# Reading a minibinder interface on a bacterial integron gene cassette protein

The target is a bacterial integron gene cassette protein, or possibly one domain of it.

Target sequence: MNLPFLWLLLAVGMALPCSGQVPDLRLTESMRAAQGVSSQLGLDKVQSQAILEAALPWDACLAHWNDILDSLEAAPMSESELLQALGPVRTALGECRASRSKDIRAALDSSARVAFDALASPERPRVLHFGVHNRLDCNVCKTPQPPTP

Starting 73-residue minibinder: MLSRIEKKLIIRTARKYVPGSKYDYSIKEVKLNGLNRTYRVKAKDIDDDDDNDAEIVISDDDIDEELESLLNQ

Structure prediction before any mutation:
């Protein structure tokens, strides 16, 4: 078995986040984040690979805090105690994601960075109601939705 | 990667936006929209109603607001 043959397979795999492929490997959160940015910004393969490489190390940060979540759930805690412990862990996970976004941004060229900074605000709460029905008789459609912040 | 308590909190948050007690909630997917994580929560009508399913889209910010509210009770 030649080790250079494995490098050729990796080079072919450089098209991964492109064209909607689903590789044999499980997509991690950071792979999906990089893929989402590449898709929304229409990045070429070089930029897509750069942000993927910038994002991937942050899966370790996420795994660390997710392991702490699992430990909290396994502990003999009341729900109130668990909710109190959950806040700091959720904050730490948010910091992992914010740092990942900073590293993705740093890996972009200047024009793509401008587009990255202009990405839409977070989605607002929405209720999407499905099915064929009479809206005047539907309890969900008759109920006012809360205003957006 | 969602823990049991996180799933409960997500579903509790989504319930605020669909009135009534006749839905089974399940998390359909967690979506990364570039910079943000959002949750798509399906509310399936328990009582057989063919036309009353809903999908509620909430974010981590909505969930953290609900968590803060619960901790302040």
């Amino acid at each position: 078995m030649n080790l250079p043959f494995l490098w050729l397979l990796l080079a072919v795999g450089m098209a991964l986040p492109c064209s909607g492929q689903v590789p044999d490997l499980r997509l991690t959160e950071s792979m999906r984040a990089a893929q989402g940015v590449s898709s929304q910004l229409g990045l070429d393969k070089v930029q897509s690979q750069a942000i993927l490489e910038a994002a991937l190390p942050w899966d370790a940060c996420l795994a660390h805090w997710n392991d702490i979540l699992d430990s909290l759930e396994a502990a003999p805690m009341s729900e109130s105690e668990l909710l109190q412990a959950l806040g700091p862990v959720r904050t730490a996970l948010g910091e992992c994601r914010a740092s990942r976004s900073k590293d993705i941004r740093a890996a972009l060229d200047s024009s793509a960075r401008v587009a990255f900074d202009a990405l839409a605000s977070p989605e607002r709460p929405r209720v999407l109601h499905f099915g064929v029905h009479n809206r005047l008789d539907c309890n969900v459609c008759k109920t006012p939705q809360p205003p957006t912040p | 990667m969602l823990s049991r308590i996180e799933k409960k909190l997500i579903i509790r948050t989504a319930r605020k936006y669909v009135p009534g007690s006749k839905y089974d909630y399940s998390i359909k997917e967690v979506k990364l929209n570039g910079l943000n994580r959002t949750y798509r929560v399906k509310a399936k009508d328990i009582d057989d109603d063919d036309d009353n399913d809903a999908e509620i889209v909430i974010s981590d910010d909505d969930i953290d607001e609900e968590l803060e509210s619960l901790l302040n009770q």

The binder has two helices and three strands. Its helices put I5, L67 and L71 against a hydrophobic target patch around L83, while its E6, D60 and D64 form salt bridges with target R90. Its third strand and the preceding loop pair with the target backbone from R126 to F130. Binder L32 and L35 reach target helices near A33 and S101.

Every structure and effect on binding described here is a computational prediction, not a measurement. Each variant carries several substitutions and is compared with the parent, the best design so far, so explanations are inferences.

## Variant 1

Changing I to R at position 5, Y to E at 17 and D to W at 62 makes the binder underperform badly in silico. In the first helix, I5 touches target E73, E79, L82, L83 and L86, whereas arginine keeps only E73 and L82. Binder E17 loses tyrosine's contacts with target P125 and P146. Trading hydrophobic surface for charge probably outweighs the contact binder W62 adds with target R124.

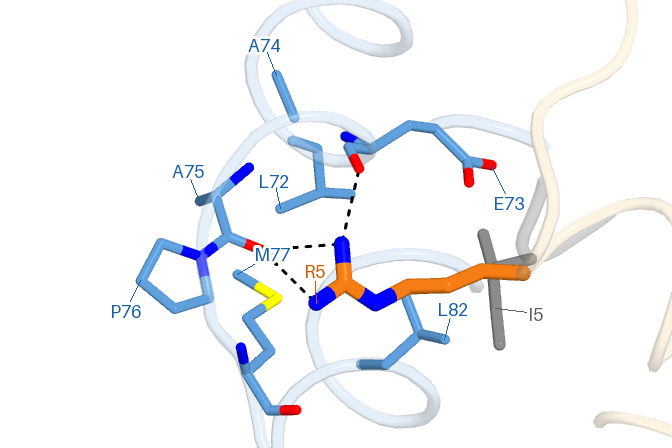
I to R at position 5 near target E73 and L82, with the old side chain gray, the new one orange and target residues blue. These views use one predicted model apiece and draw its polar contacts as dashes; the description keeps to bonds found in a majority of the models.

## Variant 2

This variant combines R to A at position 37, D to N at 51, N to H at 52 and D to N at 62, and it underperforms in silico. Alanine cannot keep the second strand's salt bridge to target E29. Binder H52 rests against target H133, replacing asparagine's hydrogen bond to target H129. Either lost polar link could matter.

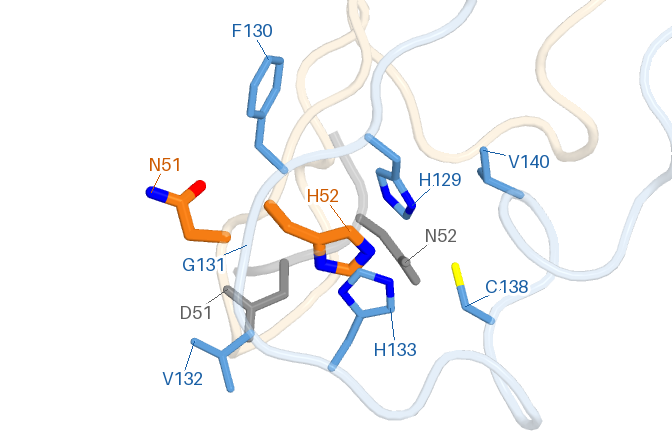
N to H at position 52 and D to N at 51, beside target H129 to H133.

## Variant 3

With M to H at position 1, D to L at 51, I to L at 56 and L to F at 67, the design falls far below the parent in silico. The larger F67 reaches target L86 and G87 as well as L83, but the binder shifts, and its I5 loses target L83. The ring may crowd the helical patch.

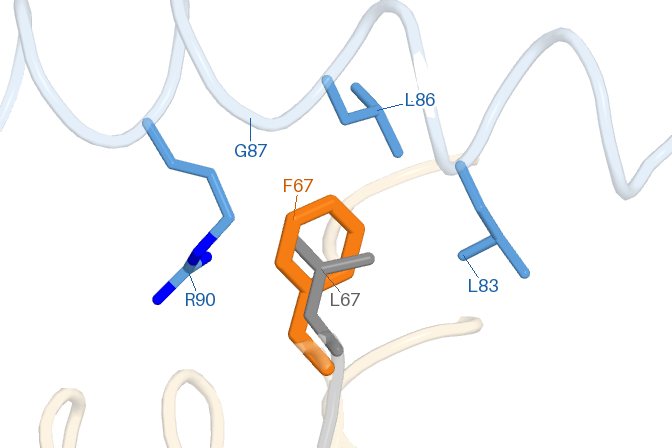
L to F at position 67, near target L83, L86 and G87.

## Variant 4

E to H at position 6, P to N at 19 and L to M at 71 together underperform in silico. Binder H6 hydrogen-bonds to target R90 but lacks glutamate's complementary charge, and binder M71 loses target L83. New backbone hydrogen bonds from binder N19 to target N139 and T143 apparently fail to compensate.

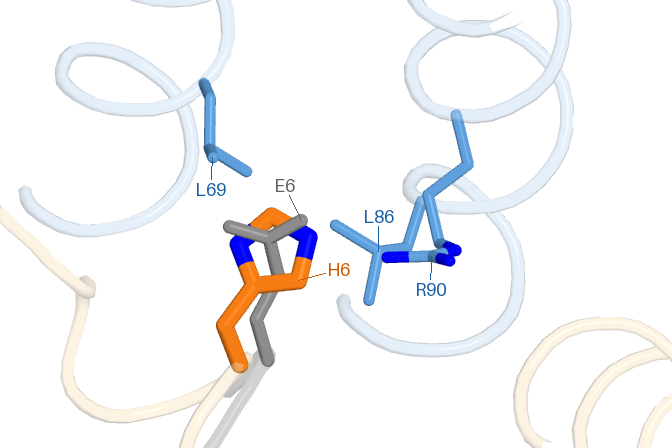
E to H at position 6, near target L69 and R90.

## Variant 5

The substitutions are E to D at position 6, V to M at 18, T to G at 38 and Y to R at 39. The variant underperforms severely in silico and has no reliable placement. Aspartate may be too short to reach target R90, and glycine and arginine may destabilize the binder's second strand, but there are no contacts to check.

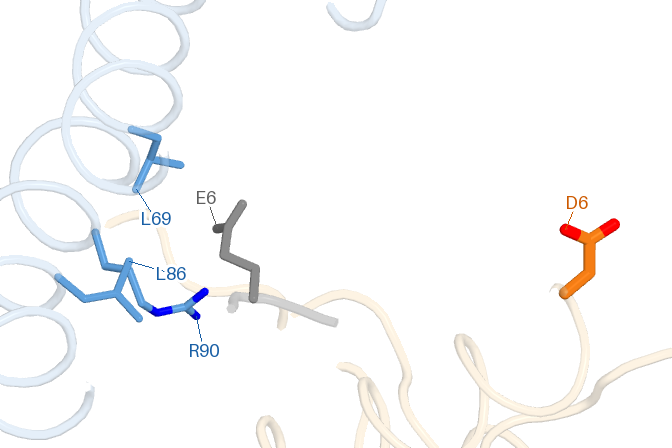
E to D at position 6, overlaid on the parent's pose near target L69 and R90.

## Variant 6

D to E at position 62, L to E at 67 and L to F at 71 give a design that underperforms by a wide margin in silico. Binder E67 gains a salt bridge to target R90 but abandons target L83, suggesting that hydrophobic contact is worth more here. Binder E62 and F71 keep their partners, while binder R37 loses its bridge to target E29.

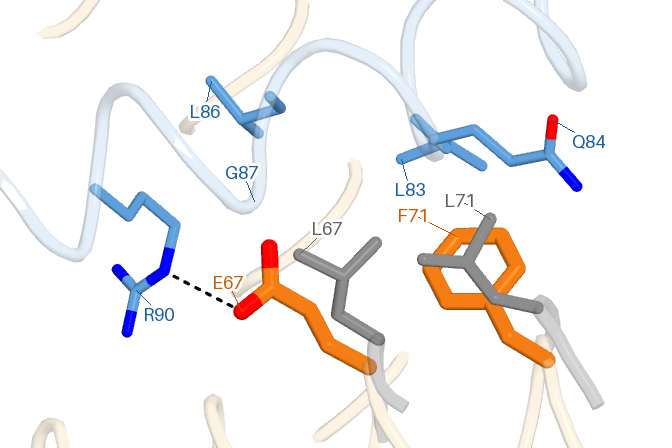
L to E at position 67 and L to F at 71, near target L83, Q84 and R90.

## Variant 7

Substituting D to E at position 24, L to P at 32, L to D at 35 and V to I at 57 yields a variant that outperforms the parent in silico. Binder P32 stays against target R32 and A33 and may stiffen the strand's end. In the adjoining loop, leucine's contacts with target S101 and F116 give way to D35 touching target A98 and hydrogen-bonding to S101. Binder I57 preserves the backbone pairing with target R126, and position 24 still has no stable partner. No single substitution can be credited, and all four enter the new parent.

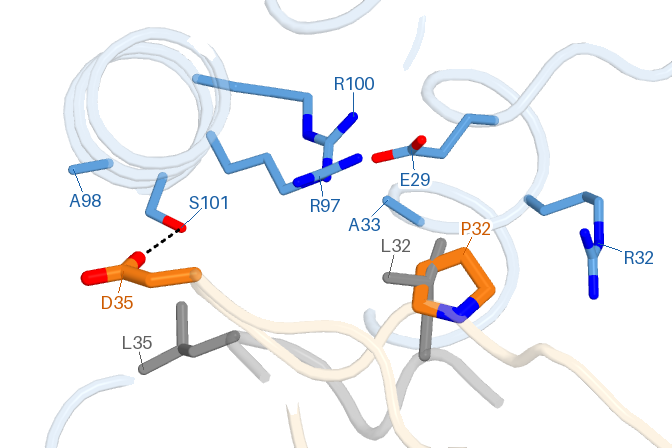
L to P at position 32 and L to D at 35, near target R32, A33, A98 and S101.

## Variant 8

Here S to D at position 21, N to K at 33 and D to P at 62 underperform sharply in silico. No dependable complex emerges. Binder D62 sits in the second helix against target P125, and proline, lacking a backbone NH, may disrupt that helix.

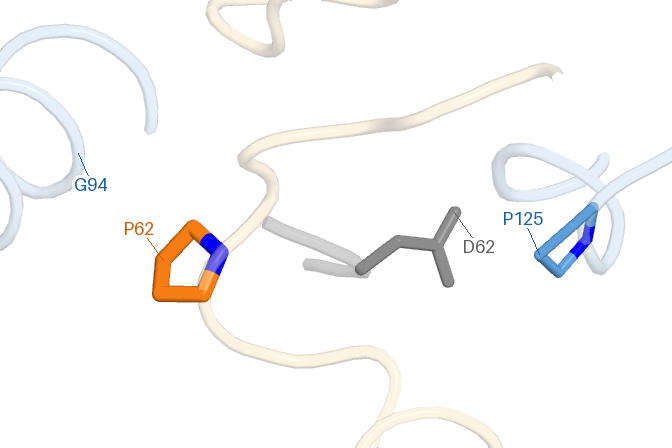
D to P at position 62, overlaid on the parent's pose near target G94 and P125.

## Variant 9

A variant with R to K at position 4, D to P at 62 and I to V at 63 lands far behind the parent in silico. Its placement is again unresolved. The shared proline is a suspect, although valine also shortens a side chain that lies against target R90.

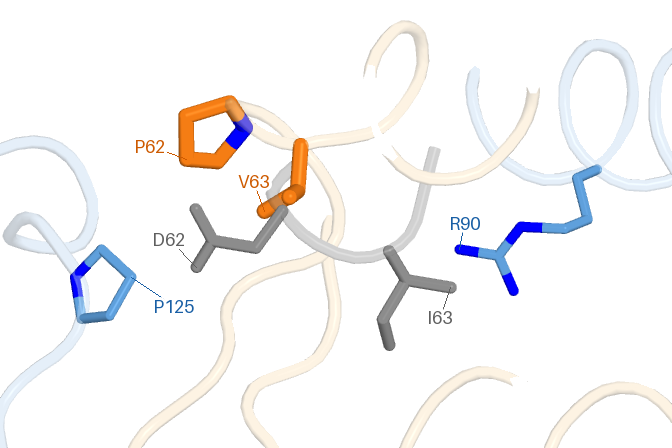
I to V at position 63 and D to P at 62, overlaid on the parent's pose near target R90 and P125.

## Variant 10

G to D at position 34, N to D at 52, I to P at 58 and L to I at 71 underperform heavily in silico. Binder D34 and D52 settle against target S101 and H129 respectively, but binder D35 loses its hydrogen bond. Binder P58 gives up isoleucine's contact with target P125 and may distort the third strand.

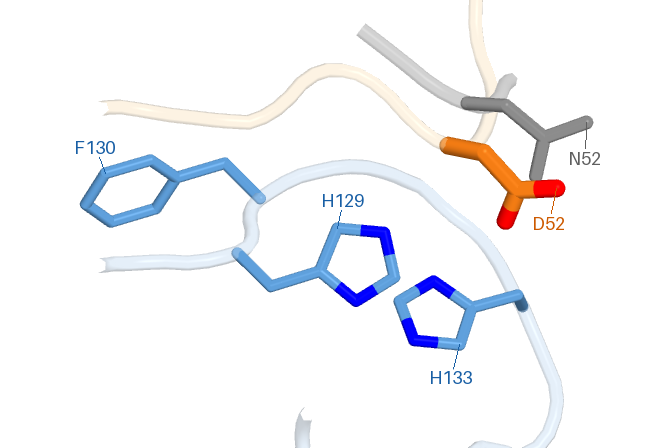
N to D at position 52, near target H129, F130 and H133.

## Variant 11

With R to K at position 4, G to P at 34 and D to N at 53, the design outperforms the parent in silico. Glycine only grazes the target, whereas P34 nestles against target V37, S101 and F116, and both it and binder N33 make backbone hydrogen bonds to target R100. A rigid, nonpolar ring plausibly suits this site, even though binder D35 loses its contacts.

Binder K4 keeps the backbone bond to target E73, position 53 switches its hydrogen bond from target F130 to H129, and binder L9 gains target L83. All three substitutions carry forward.

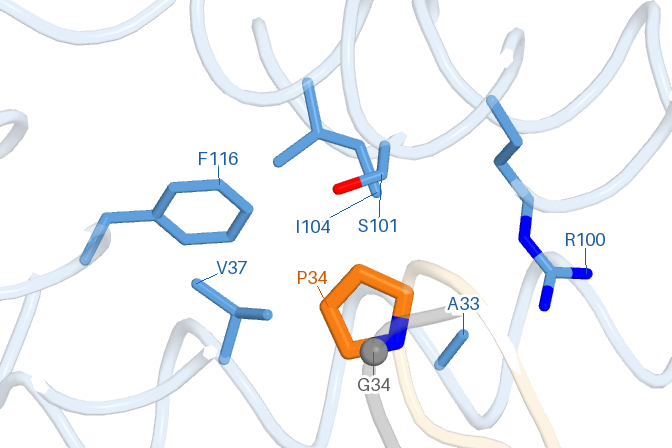
G to P at position 34, near target V37, R100, S101 and F116.

## Variant 12

Y to W at position 23, E to D at 24 and A to V at 54 leave the variant underperforming in silico. Binder W23 meets target V140 more fully, and binder V54 adds target H129. However, binder D51 and N53 lose their backbone bonds to H129, so the extra bulk may displace that loop, despite new bonds forming nearby.

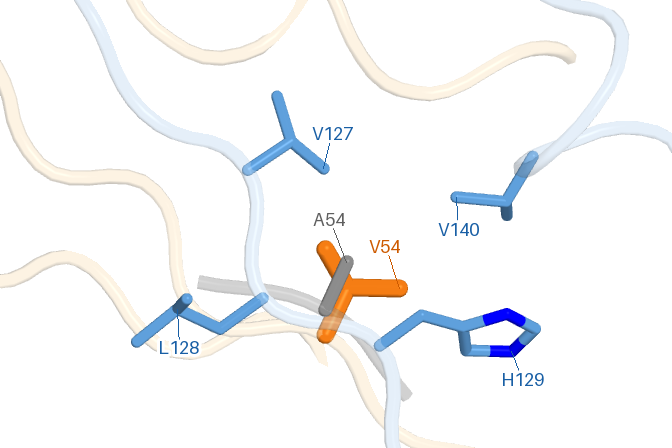
A to V at position 54, near target H129 and V140.

## Variant 13

This combination of L to W at position 9, N to D at 36, N to D at 53 and D to W at 62 underperforms drastically in silico. Its position on the target is uncertain. Tryptophan may not fit where binder L9 meets target L83. Binder W62 still allowed a defined complex in variant 1, so it is an incomplete explanation.

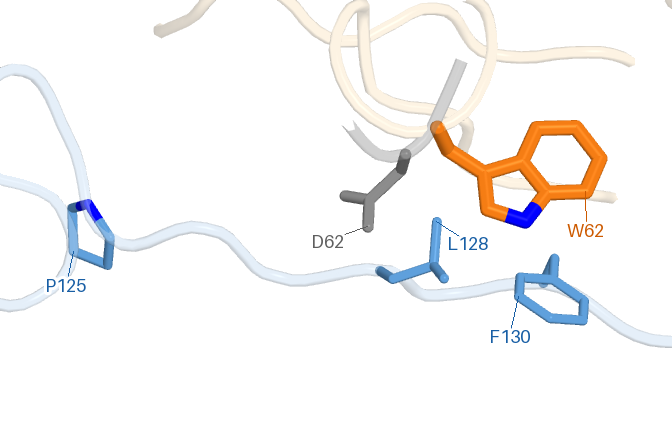
D to W at position 62, near target P125, L128 and F130.

## Variant 14

The binder underperforms in silico after V to A at position 30, P to D at 32, N to G at 33 and D to K at 60. Its D32 gains a salt bridge to target R100, but K60 forfeits aspartate's bridges to target R90 and R97 and brings a like charge toward them. The pose moves, and binder I5 and L9 lose target L83.

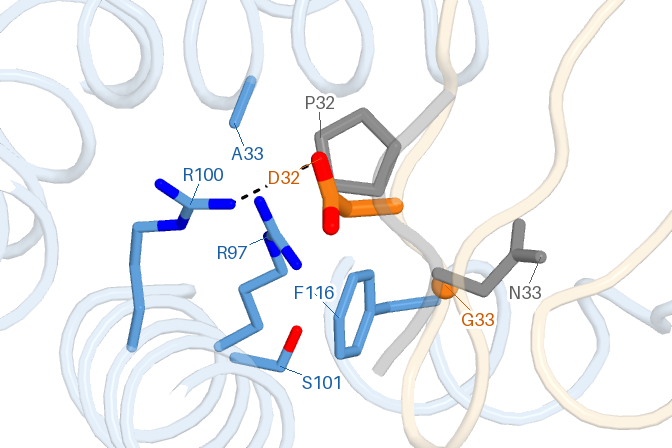
P to D at position 32 and N to G at 33, near target A33, R100 and S101, with the parent overlaid on the new pose.

## Variant 15

P to H at position 32, D to Y at 51 and N to L at 53 underperform greatly in silico. In the parent, D51 hydrogen-bonds to target H129 and V132 and lies along G131 to H133, while tyrosine merely brushes H133. Binder L53 touches target H129 without a hydrogen bond, and binder H32 leaves target E29 and R32 as the pose shifts. The loop at 51 to 53 seems to suit small polar residues.

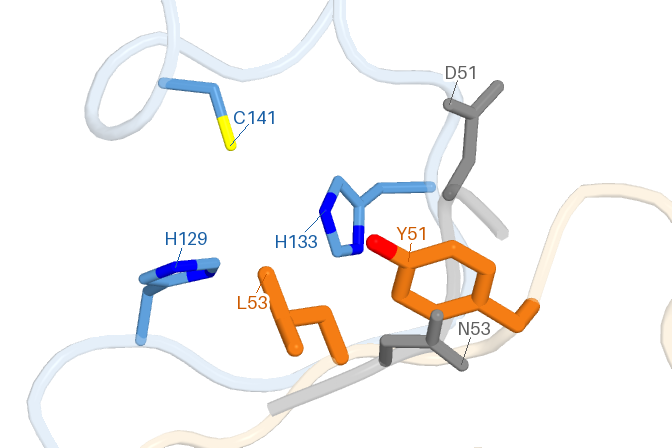
D to Y at position 51 and N to L at 53, near target H129 and H133, with the parent overlaid on the new pose.

## Variant 16

S to A at position 3, D to L at 51, D to S at 62 and L to F at 67 put the variant far below the parent in silico. Binder L51 trades aspartate's network for a backbone bond to target N134, and binder S62 loses target P125. Binder F67 leaves target L83 for L86, G87 and R90. Variant 3 shares L51 and F67, so their effects remain entangled.

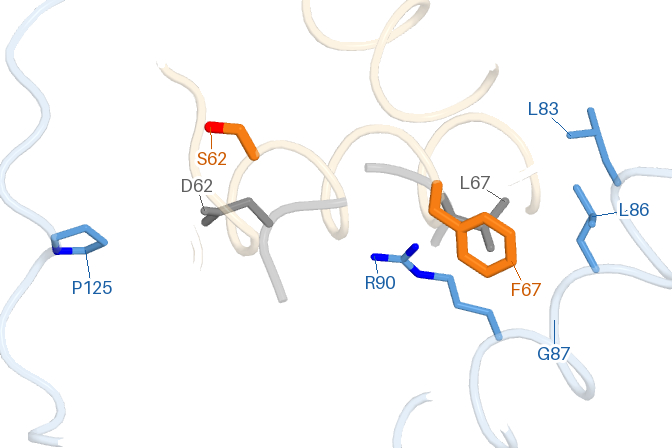
L to F at position 67 and D to S at 62, near target L83, R90 and P125.

## What the target wants

Variant 11 is the best design overall, far outperforming the start in silico with a confidently predicted interface. It carries K4, E24, P32, P34, D35, N53 and I57.

Final sequence: MLSKIEKKLIIRTARKYVPGSKYEYSIKEVKPNPDNRTYRVKAKDIDDDDDNNAEIIISDDDIDEELESLLNQ

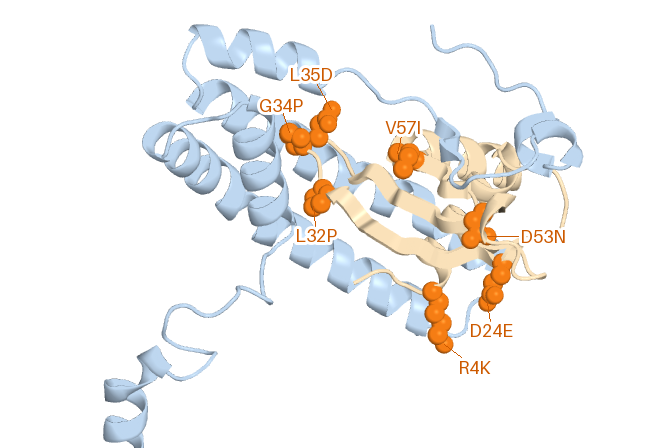
The final complex, with the target pale blue, the binder pale orange and side chains that differ from the start as orange spheres.

The predictions favor aliphatic side chains at binder positions 5, 9, 67 and 71 around target L83. They also favor complementary charges: binder E6, D60 and D64 for target R90, K8 for target E79, and R37 for target E29.

Binder P32 and P34 suit the target helices, with P34 reaching target V37 and F116. Along the target strand, the preferred arrangement is small polar residues at binder 51 and 53, alanine at 54, and intact backbone pairing through 55 and 57.

The predictions argue against charged or bulky replacements in the hydrophobic patch, lysine at binder 60, large residues at 51, and proline at 58 or 62. Every variant replacing binder D62 underperforms in silico, though none changes it alone. As with all these preferences, the evidence comes from combined substitutions.